Substitutions in a nanobody against UPF0102 protein BWY60_00855

The starting design was a 125-residue nanobody modelled against a helical face and a neighbouring strand of UPF0102 protein BWY60_00855, from the Terrabacteria group. All structures and binding outcomes described here were computed, not measured.

Target sequence: MKTSAKLLGTIGEQKSCDYLTEDGYEILEKNYRCKFGEIDIIAKKGGLIIFIEVKTRSKNNFCEPEESVNDFKIRHIRNCANYYIQQKELGDYEFNFDVISIIVKDKTMSLKHFRNCNI

Starting nanobody: EVQLVESGGGLVEAGGSLRLSCVASGLVSSIDSMAWFRQVPGQEREFVSHIQISTGSTYYADSVKGRFTISRDNAKNAMYLQMNELKPDDTAVYYCAALIKLGATPTEWDFETFWGQGTQVTVSS

Predicted starting complex, target first:
């Protein structure tokens, strides 16, 4: 039986939050939306806040140049993150943009966390 | 290896309720999370609900939010789906799924998916 990437990917965001919580992150927002766009997950660990895009794929595709081809979306994520930082007065924190890739192959699902990606 | 057996499906009038059960057996200590999916003949399976075993965190598809409740009984290795205010659009075969953790590193978690055989839910208008 073949399990589609779309089918398992629908729970990938929740699994990403569970992974982050078990790794000591506090989840601040899920599916945060503002006038500039949306961010899938915003989490905090100590003095670091991360803005996370969750991607579901059938092949291993990390923070590669081809992934940045959508400059319009990247600009919206950055603007949305800056807006969040200002609204919550978080200027004293460090910030990273991370990617969590959900890779589905046959019966398996792999969740990979790529830290400090150039988004 | 995990075996999943669904039960509790049936015929119900619109506005009614049903409670689905999914009992897991085999290597149940490795179950990381469980979920319900459903399928109408000729369509792809769609997500219904998910529960993380370690935290009890739940998630629902928008189409069922507020009407369906997922829960579990760790002692019985069972997961439940309480379905209230049923609509004809909820008619489908409901499948239980379990995700088994294969391994974990600081940057990678791997899971294997197991499925039940399904239970029919039919909502008449």
């Amino acid at each position: 039986m073949k399990t589609s990437a779309k089918l398992l990917g629908t729970i990938g965001e929740q699994k990403s939050c569970d992974y982050l919580t078990e790794d000591g992150y506090e989840i601040l927002e899920k599916n945060y939306r503002c006038k500039f766009g949306e961010i899938d997950i915003i989490a905090k660990k100590g003095g670091l806040i991360i803005f996370i895009e969750v991607k579901t794929r059938s092949k291993n595709n990390f923070c590669e140049p081809e992934e940045s081809v959508n400059d319009f979306k990247i600009r919206h994520i950055r603007n949305c993150a800056n807006y969040y930082i200002q609204q919550k007065e978080l200027g004293d924190y460090e910030f990273n943009f991370d990617v969590i890739s959900i890779i589905v192959k046959d019966k398996t699902m792999s969740l990979k966390h790529f830290r400090n990606c150039n988004i | 290896e995990v075996q999943l057996v669904e039960s509790g499906g049936g015929l119900v009038e619109a506005g009614g309720s049903l409670r689905l059960s999914c009992v897991a057996s085999g290597l149940v200590s490795s179950i990381d999370s469980m979920a319900w999916f459903r399928q109408v003949p000729g369509q792809e399976r769609e997500f219904v609900s998910h529960i993380q075993i370690s935290t009890g965190s739940t998630y629902y598809a928008d189409s069922v939010k507020g009407r369906f409740t997922i829960s579990r009984d760790n002692a019985k290795n069972a997961m439940y789906l309480q379905m209230n205010e049923l609509k004809p659009d909820d008619t489908a075969v409901y499948y239980c799924a379990a995700l088994i953790k294969l391994g974990a590193t600081p940057t990678e978690w791997d899971f294997e998916t197991f499925w039940g055989q399904g239970t029919q839910v039919t909502v008449s208008s």

Numbering runs sequentially along each chain, not by an antibody scheme, and residues are the nanobody's unless labelled as the target's. Framework residues Phe37, Arg45, Phe47 and Trp115 covered a largely hydrophobic patch of target Met1, Leu7, Thr10 and Ile11. Asp32, Ser33 and Gln52 converged on target Lys15. CDR3 lay along the strand, with Thr107, Trp109, Phe111 and Thr113 pairing backbone to backbone with target His113, Leu111, Met109 and Lys107. Each variant was made from the best design so far, called the template.

The first variant combined Asp32Asn, Pro106Met, Glu108Leu and Phe111Tyr. Asp32 had formed a salt bridge with target Lys15, the Pro106 backbone had bonded to target Tyr19, Glu108 had touched target Lys112, and Phe111 had rested on target Lys15 and Met109. The predicted effect on binding was strongly negative. No reliable pose emerged, although disturbing both charge and packing around target Lys15 was a plausible cause.

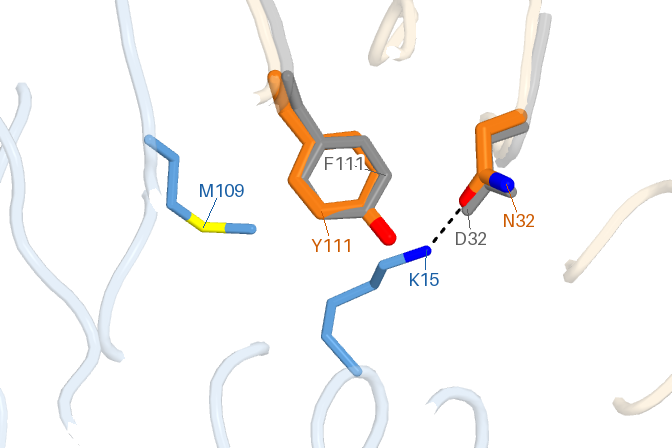
Phe111Tyr and Asp32Asn beside target Lys15 and Met109, with old side chains gray, new ones orange and target residues blue. The close-ups each come from a single predicted structure, whose polar contacts are dashed; some don't hold up in repeat predictions, and the text doesn't count them.

Thr55Tyr and Pro106Lys changed a threonine that grazed target Asp18 and the proline bonded to target Tyr19. The complex was predicted to hold far less tightly than the template's. Lys106 gained a salt bridge to target Asp23, but the nanobody shifted and lost contacts with target Leu7, Ile11 and Lys15, which probably outweighed it.

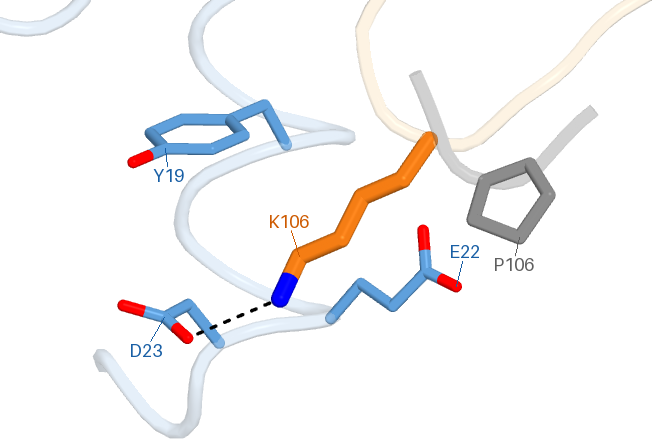
Pro106Lys near target Tyr19, Glu22 and Asp23, with the old binder laid onto the new pose.

Val28Thr altered a residue without a lasting contact, and Thr113Ile one that hydrogen-bonded to the backbone of target Lys107. Predicted engagement intensified, and this variant became the template. Ile113 kept the backbone pairing and settled against target Leu8, Lys107 and Thr108. Since Thr28 stayed out of contact, the added hydrophobic packing was the likelier cause.

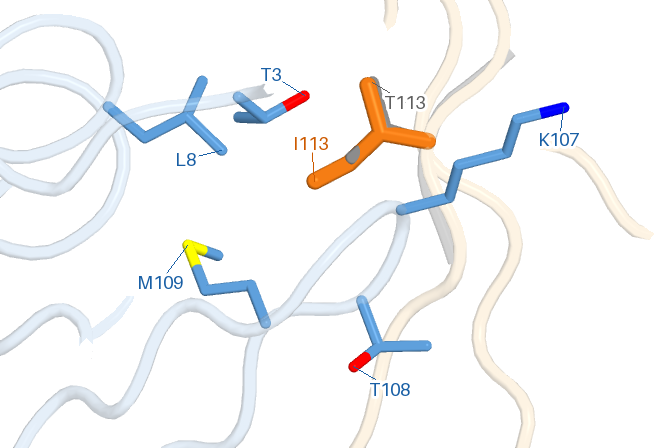
Thr113Ile among target Thr3, Leu8, Lys107, Thr108 and Met109.

Ser33Arg, Tyr59Phe, Leu99Arg and Asp110Ser came next. Ser33, Tyr59 and Asp110 had hydrogen-bonded to target Lys15, Asp18 and Ser110 respectively, while Leu99 brushed target Ile11, Lys15 and Met109. The computed effect was strongly negative, and the nanobody could not be placed with confidence. Arginines introduced beside target Lys15 may have crowded and repelled it.

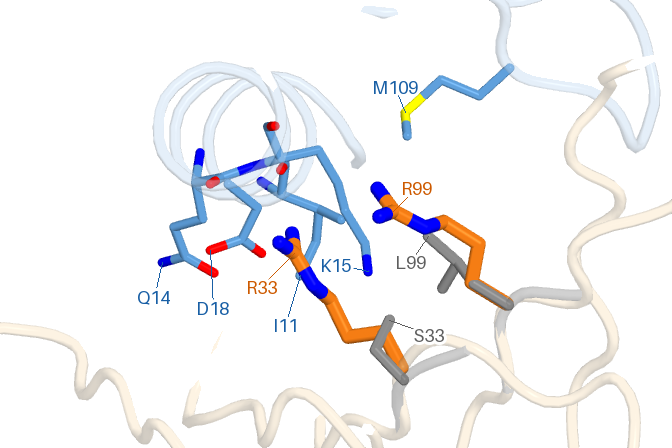
Ser33Arg and Leu99Arg, laid onto the earlier pose, near target Ile11, Lys15 and Asp18.

Ser33Asn, Leu99Ile, Pro106Ser and Ile113Ser changed neighbours of target Lys15, Ile11, Tyr19 and Leu8, in that order. Modelled binding was far weaker than the template's. No dependable pose was available to explain it, though serine would offer little of the packing that Ile113 supplied.

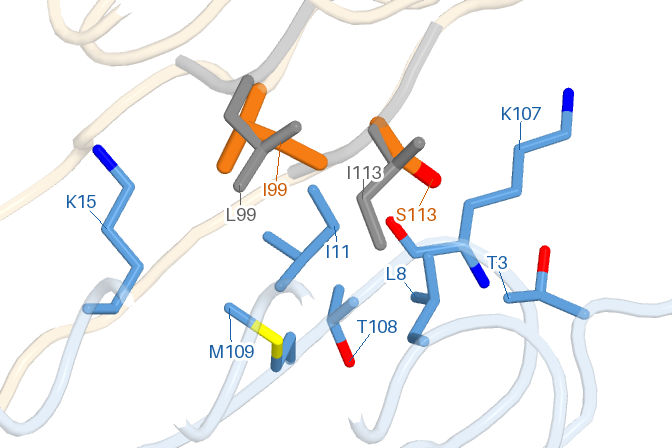
Ile113Ser and Leu99Ile, laid onto the earlier pose, near target Leu8, Ile11, Lys15 and Lys107.

Leu99Ala and Phe111Tyr both replaced residues adjoining target Lys15 and Met109. Predicted engagement faded sharply. Tyr111 kept the phenylalanine's contacts and Ala99 touched target Lys15, but Phe47, His50 and Gln52 lost contacts with target Ile11, Gln14 and Lys15. Either the added hydroxyl or the smaller side chain may have unsettled the fit along the helix.

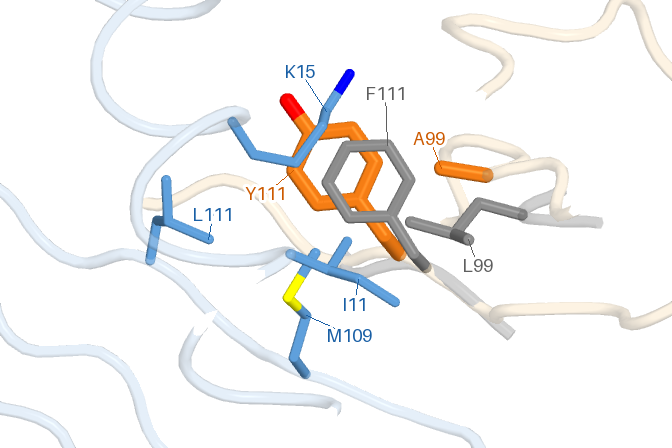
Phe111Tyr and Leu99Ala beside target Ile11, Lys15, Met109 and Leu111.

His50Val, Thr107Ile, Trp109Leu and Ile113Trp were tried together. His50 had contacted target Ile11 and Gln14, and the others had paired with the strand, Trp109 also covering target Asp18, Tyr19 and Glu22. The predicted effect was strongly negative. Without a credible pose, the loss could not be traced to any one substitution.

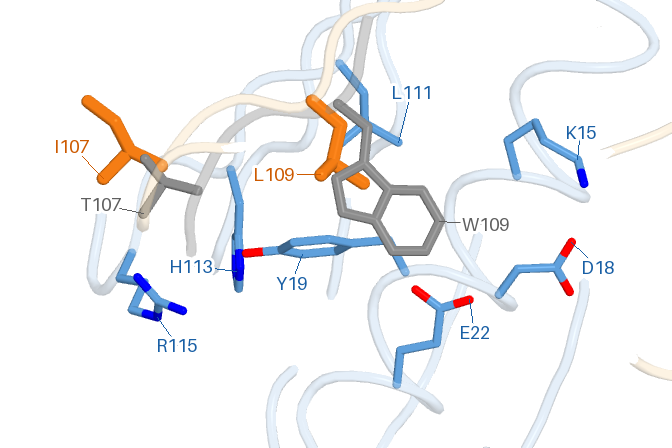
Trp109Leu and Thr107Ile near target Tyr19, Glu22, Leu111 and His113.

Ser33Pro, Tyr59Trp and Phe111Leu replaced the hydrogen-bond partners of target Lys15 and Asp18 and the ring on target Met109. The complex was expected to be much looser than the template's, and its geometry was uncertain. Losing the serine and tyrosine hydroxyls may have contributed, as may proline's constraint on the backbone.

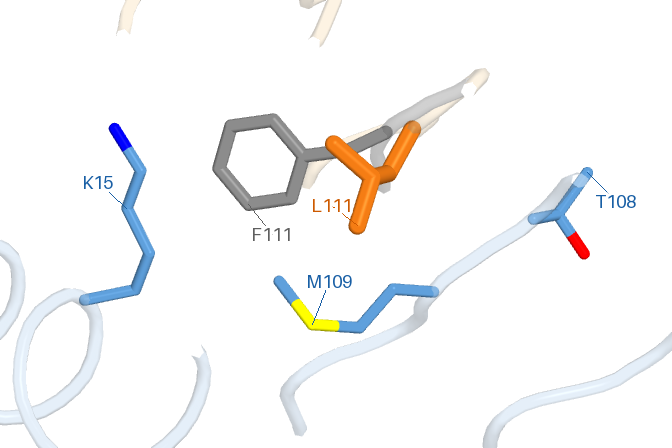
Phe111Leu, laid onto the earlier pose, beside target Lys15, Thr108 and Met109.

Another variant carried Ala35Gly, Tyr59Phe, Phe111Ile and Glu112Asp. Ala35 had grazed target Ile11 and Glu112 target Lys107, while Tyr59 held target Gln14 and Asp18 and Phe111 paired with target Met109. Modelled engagement fell steeply. Phe59 moved to target Cys17 and Lys30, and Ile111 paired with target Lys107 instead. This suggested a slipped strand, for which a salt bridge from Asp112 to target Lys107 did not compensate.

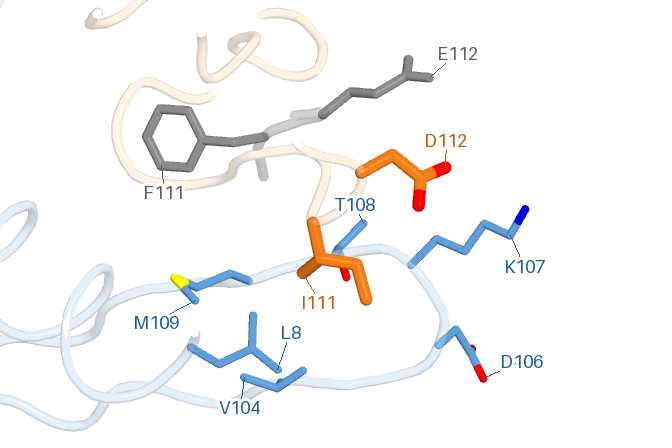
Phe111Ile and Glu112Asp near target Lys107, Thr108 and Met109, with the old binder laid onto the new pose.

His50Glu and Trp109Met removed the histidine on target Ile11 and Gln14 and the indole across target Asp18, Tyr19 and Glu22. The computed effect was negative. Glu50 formed a salt bridge with target Lys15, and Met109 kept its backbone pairing but packed only against target Tyr19. The new charge pair apparently did not repay the lost contacts.

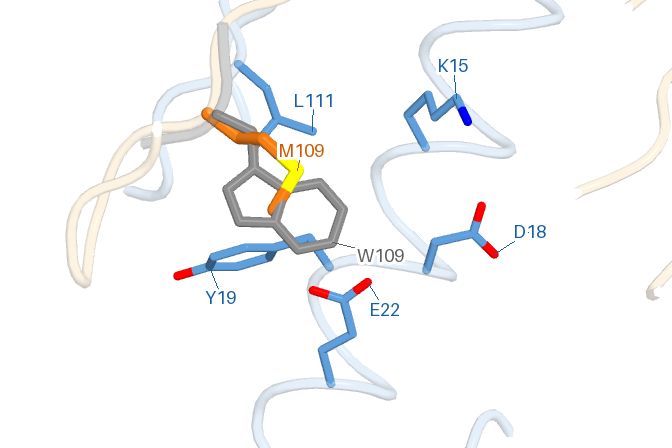
Trp109Met beside target Asp18, Tyr19, Glu22 and Leu111.

Ser33Gly, Gln52Tyr and Pro106Leu altered the side chains hydrogen-bonded to target Lys15 and the proline at target Tyr19. Predicted binding was far weaker than the template's. Those hydrogen bonds disappeared, and Phe47 and His50 left target Ile11. The polar contacts may therefore have helped seat the hydrophobic patch.

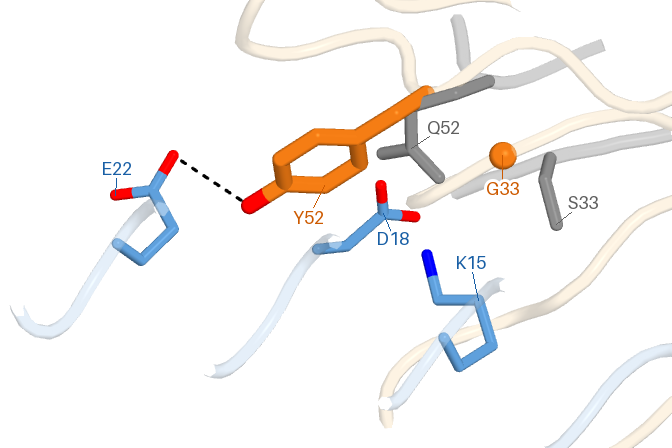
Gln52Tyr and Ser33Gly near target Lys15, Asp18 and Glu22.

Leu99Glu and Glu108Asp changed the leucine lightly touching target Ile11, Lys15 and Met109 and the glutamate against target Lys112. Predicted engagement remained about steady, and the template was kept. Asp108 held the same contact, while Glu99 formed a salt bridge with target Lys15. Its closeness to the like-charged target Asp18, along with lost contacts at target Ile11 and Gln14, probably cancelled the gain.

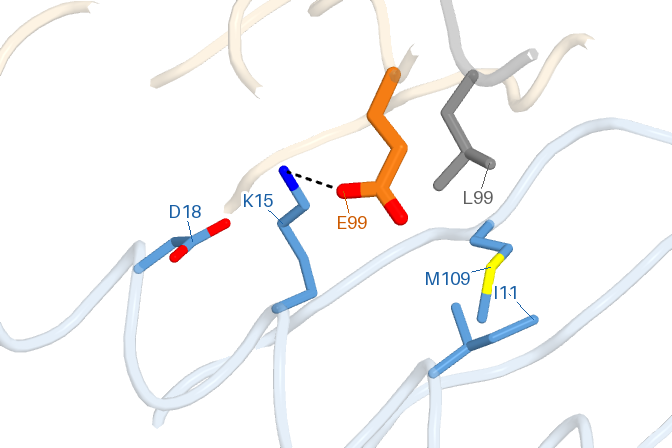
Leu99Glu among target Ile11, Lys15, Asp18 and Met109.

Gln52Leu, Thr107Phe, Phe111Tyr and Ile113Leu replaced the glutamine bonded to target Lys15 and residues paired with target His113, Met109 and Lys107. The predicted effect was strongly negative. Backbone pairing survived, but positions 33 and 52 no longer hydrogen-bonded to target Lys15, and Leu113 packed only against target Leu8. Strand pairing alone seemed insufficient.

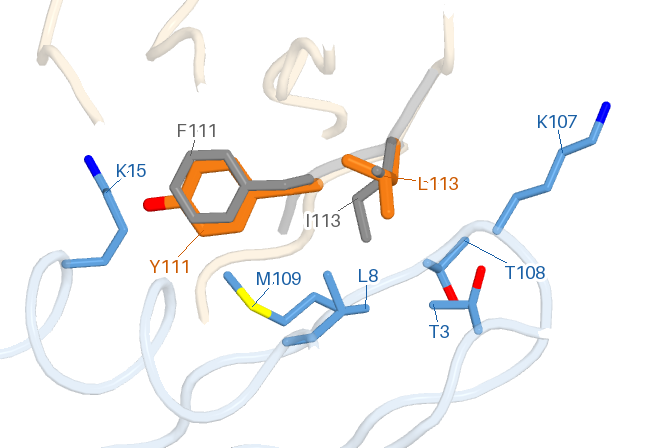
Phe111Tyr and Ile113Leu beside target Leu8, Lys15, Lys107 and Met109.

Trp109Arg, Asp110Met and Phe111Met changed consecutive residues whose contacts included target Tyr19, Ser110 and Met109 respectively. The complex was predicted to hold less tightly than the template's. Arg109 lay on target Tyr19 without a salt bridge, and Met110 on target Ser110. Met111 stopped packing against target Met109, and His50 lost target Ile11 and Gln14, so reduced packing was a likely cause.

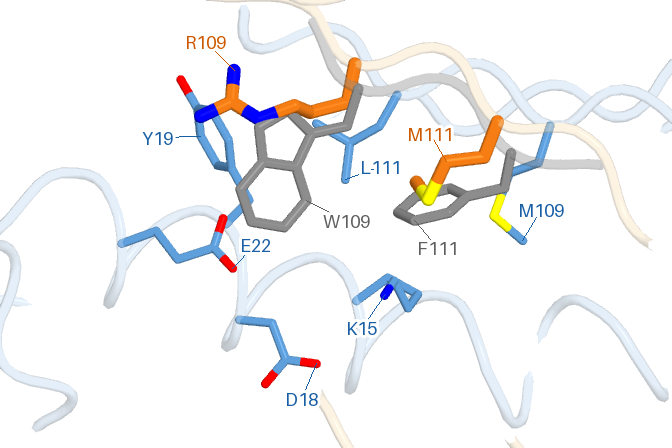
Trp109Arg and Phe111Met near target Lys15, Tyr19, Glu22 and Met109.

Gln52Asn, Ser57Thr and Asp110Lys followed. Gln52 had contacted target Lys15 and Asp18, Ser57 had no lasting partner, and Asp110 had bonded to target Ser110. Modelled engagement intensified, and this variant became the template. Asn52 hydrogen-bonded to target Asp18 and Tyr59 gained a bond to the backbone of target Gln14, while Thr57 and Lys110 made only glancing contact. The shorter amide may have seated CDR2 better, though it was not tested alone.

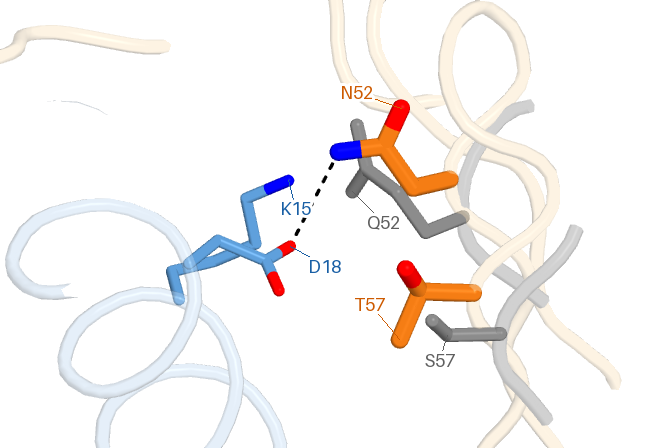
Gln52Asn and Ser57Thr beside target Lys15 and Asp18.

Ser33Phe, Tyr59Gly, Leu99Ser and Phe111Ile removed the tyrosine on target Gln14 and Asp18 and changed residues surrounding target Lys15. The computed effect was strongly negative. Gly59 and Ser99 lost contact, Phe33 lay on target Ile11 and Gln14, and the pose shifted. Ile111 again paired with target Lys107, suggesting that phenylalanine had helped keep the strand in register.

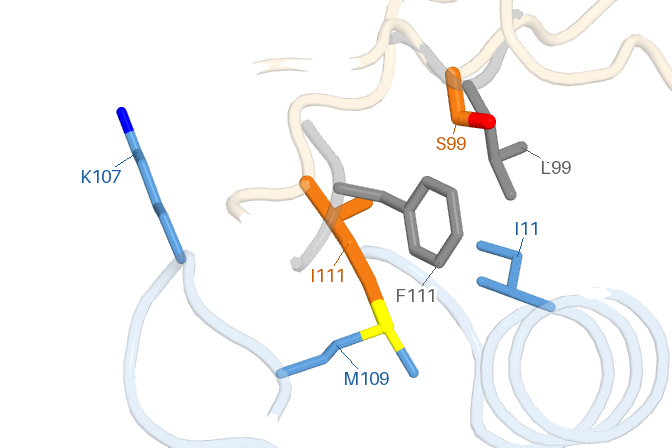
Phe111Ile and Leu99Ser near target Ile11, Lys107 and Met109, with the old binder laid onto the new pose.

Ser33Thr, Trp109Lys and Phe111Leu changed partners of target Lys15, Glu22 and Met109 respectively. Predicted engagement faded sharply. Thr33 kept its hydrogen bond, and Lys109 formed a salt bridge with target Glu22 but sat near target Lys15, against which Leu111 no longer packed. Repulsion, lost packing and the broken pairing of Thr107 with target His113 may all have contributed.

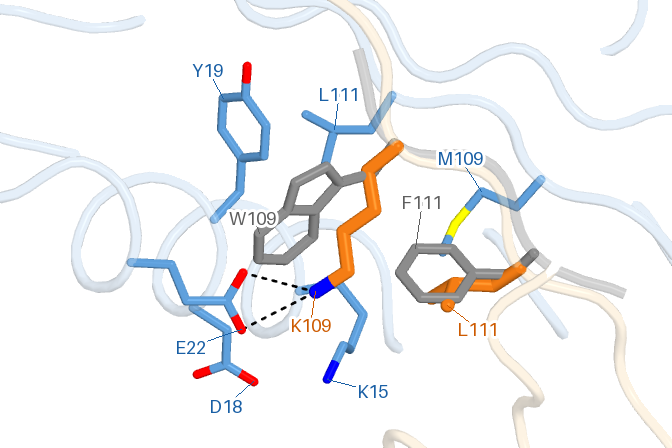
Trp109Lys and Phe111Leu near target Lys15, Tyr19, Glu22 and Met109.

Ser54Gly, Lys101Leu, Trp109Arg and Lys110Ile were combined. Ser54 and Lys101 had no lasting contact in the template, Trp109 covered target Asp18, Tyr19 and Glu22, and Lys110 grazed target Met109 and Ser110. The complex was predicted to hold more tightly than the template's, and the substitutions were kept. Arg109 retained the backbone pairing and the contact with target Tyr19 while forming a salt bridge with target Glu22, and Glu108 gained one with target Lys112. The other new residues made little or no contact, so these charge pairs were the likeliest cause. Arginine had appeared earlier in a losing variant that lacked Phe111, so its value probably depended on its surroundings.

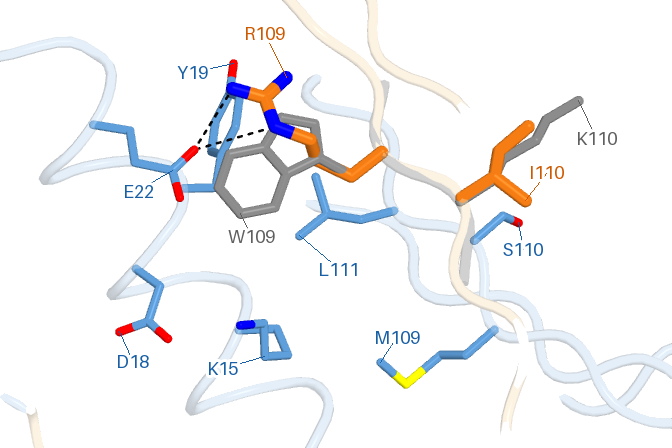
Trp109Arg and Lys110Ile beside target Tyr19, Glu22, Met109 and Ser110.

This was the best design overall, with predicted binding far better than the start's. It carried Val28Thr, Gln52Asn, Ser54Gly, Ser57Thr, Lys101Leu, Trp109Arg, Asp110Ile (by way of lysine) and Thr113Ile.

Final nanobody: EVQLVESGGGLVEAGGSLRLSCVASGLTSSIDSMAWFRQVPGQEREFVSHINIGTGTTYYADSVKGRFTISRDNAKNAMYLQMNELKPDDTAVYYCAALILLGATPTERIFEIFWGQGTQVTVSS

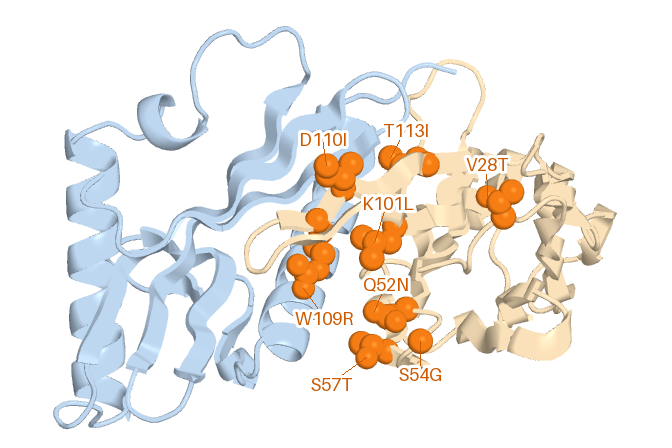
The whole final complex, with the target pale blue, the binder pale orange and side chains that differ from the start as orange spheres.

The predictions favor a binder that holds the helix and the strand together. On the helix, that means Phe37, Arg45, Phe47 and Trp115 over the patch around target Leu7 and Ile11, with His50 against target Ile11 and Gln14. Target Lys15 is best met by an acidic residue at 32 and a small hydroxyl at 33, and target Asp18 by hydrogen-bond donors such as Asn52 and Tyr59.

Along the strand, the predictions favor backbone pairing at 107, 109, 111 and 113, with phenylalanine at 111 and isoleucine at 113. Position 109 suits a large side chain that covers target Tyr19, either tryptophan or an arginine able to reach target Glu22, while position 110 accepts varied chemistry. Every variant that changed Ser33, His50, Tyr59, Pro106 or Phe111 fared worse, although none of those changes was isolated. The predictions also argue against crowding target Lys15 with bulk or positive charge, and against gaining a salt bridge at the cost of the strand register or the packing on target Ile11.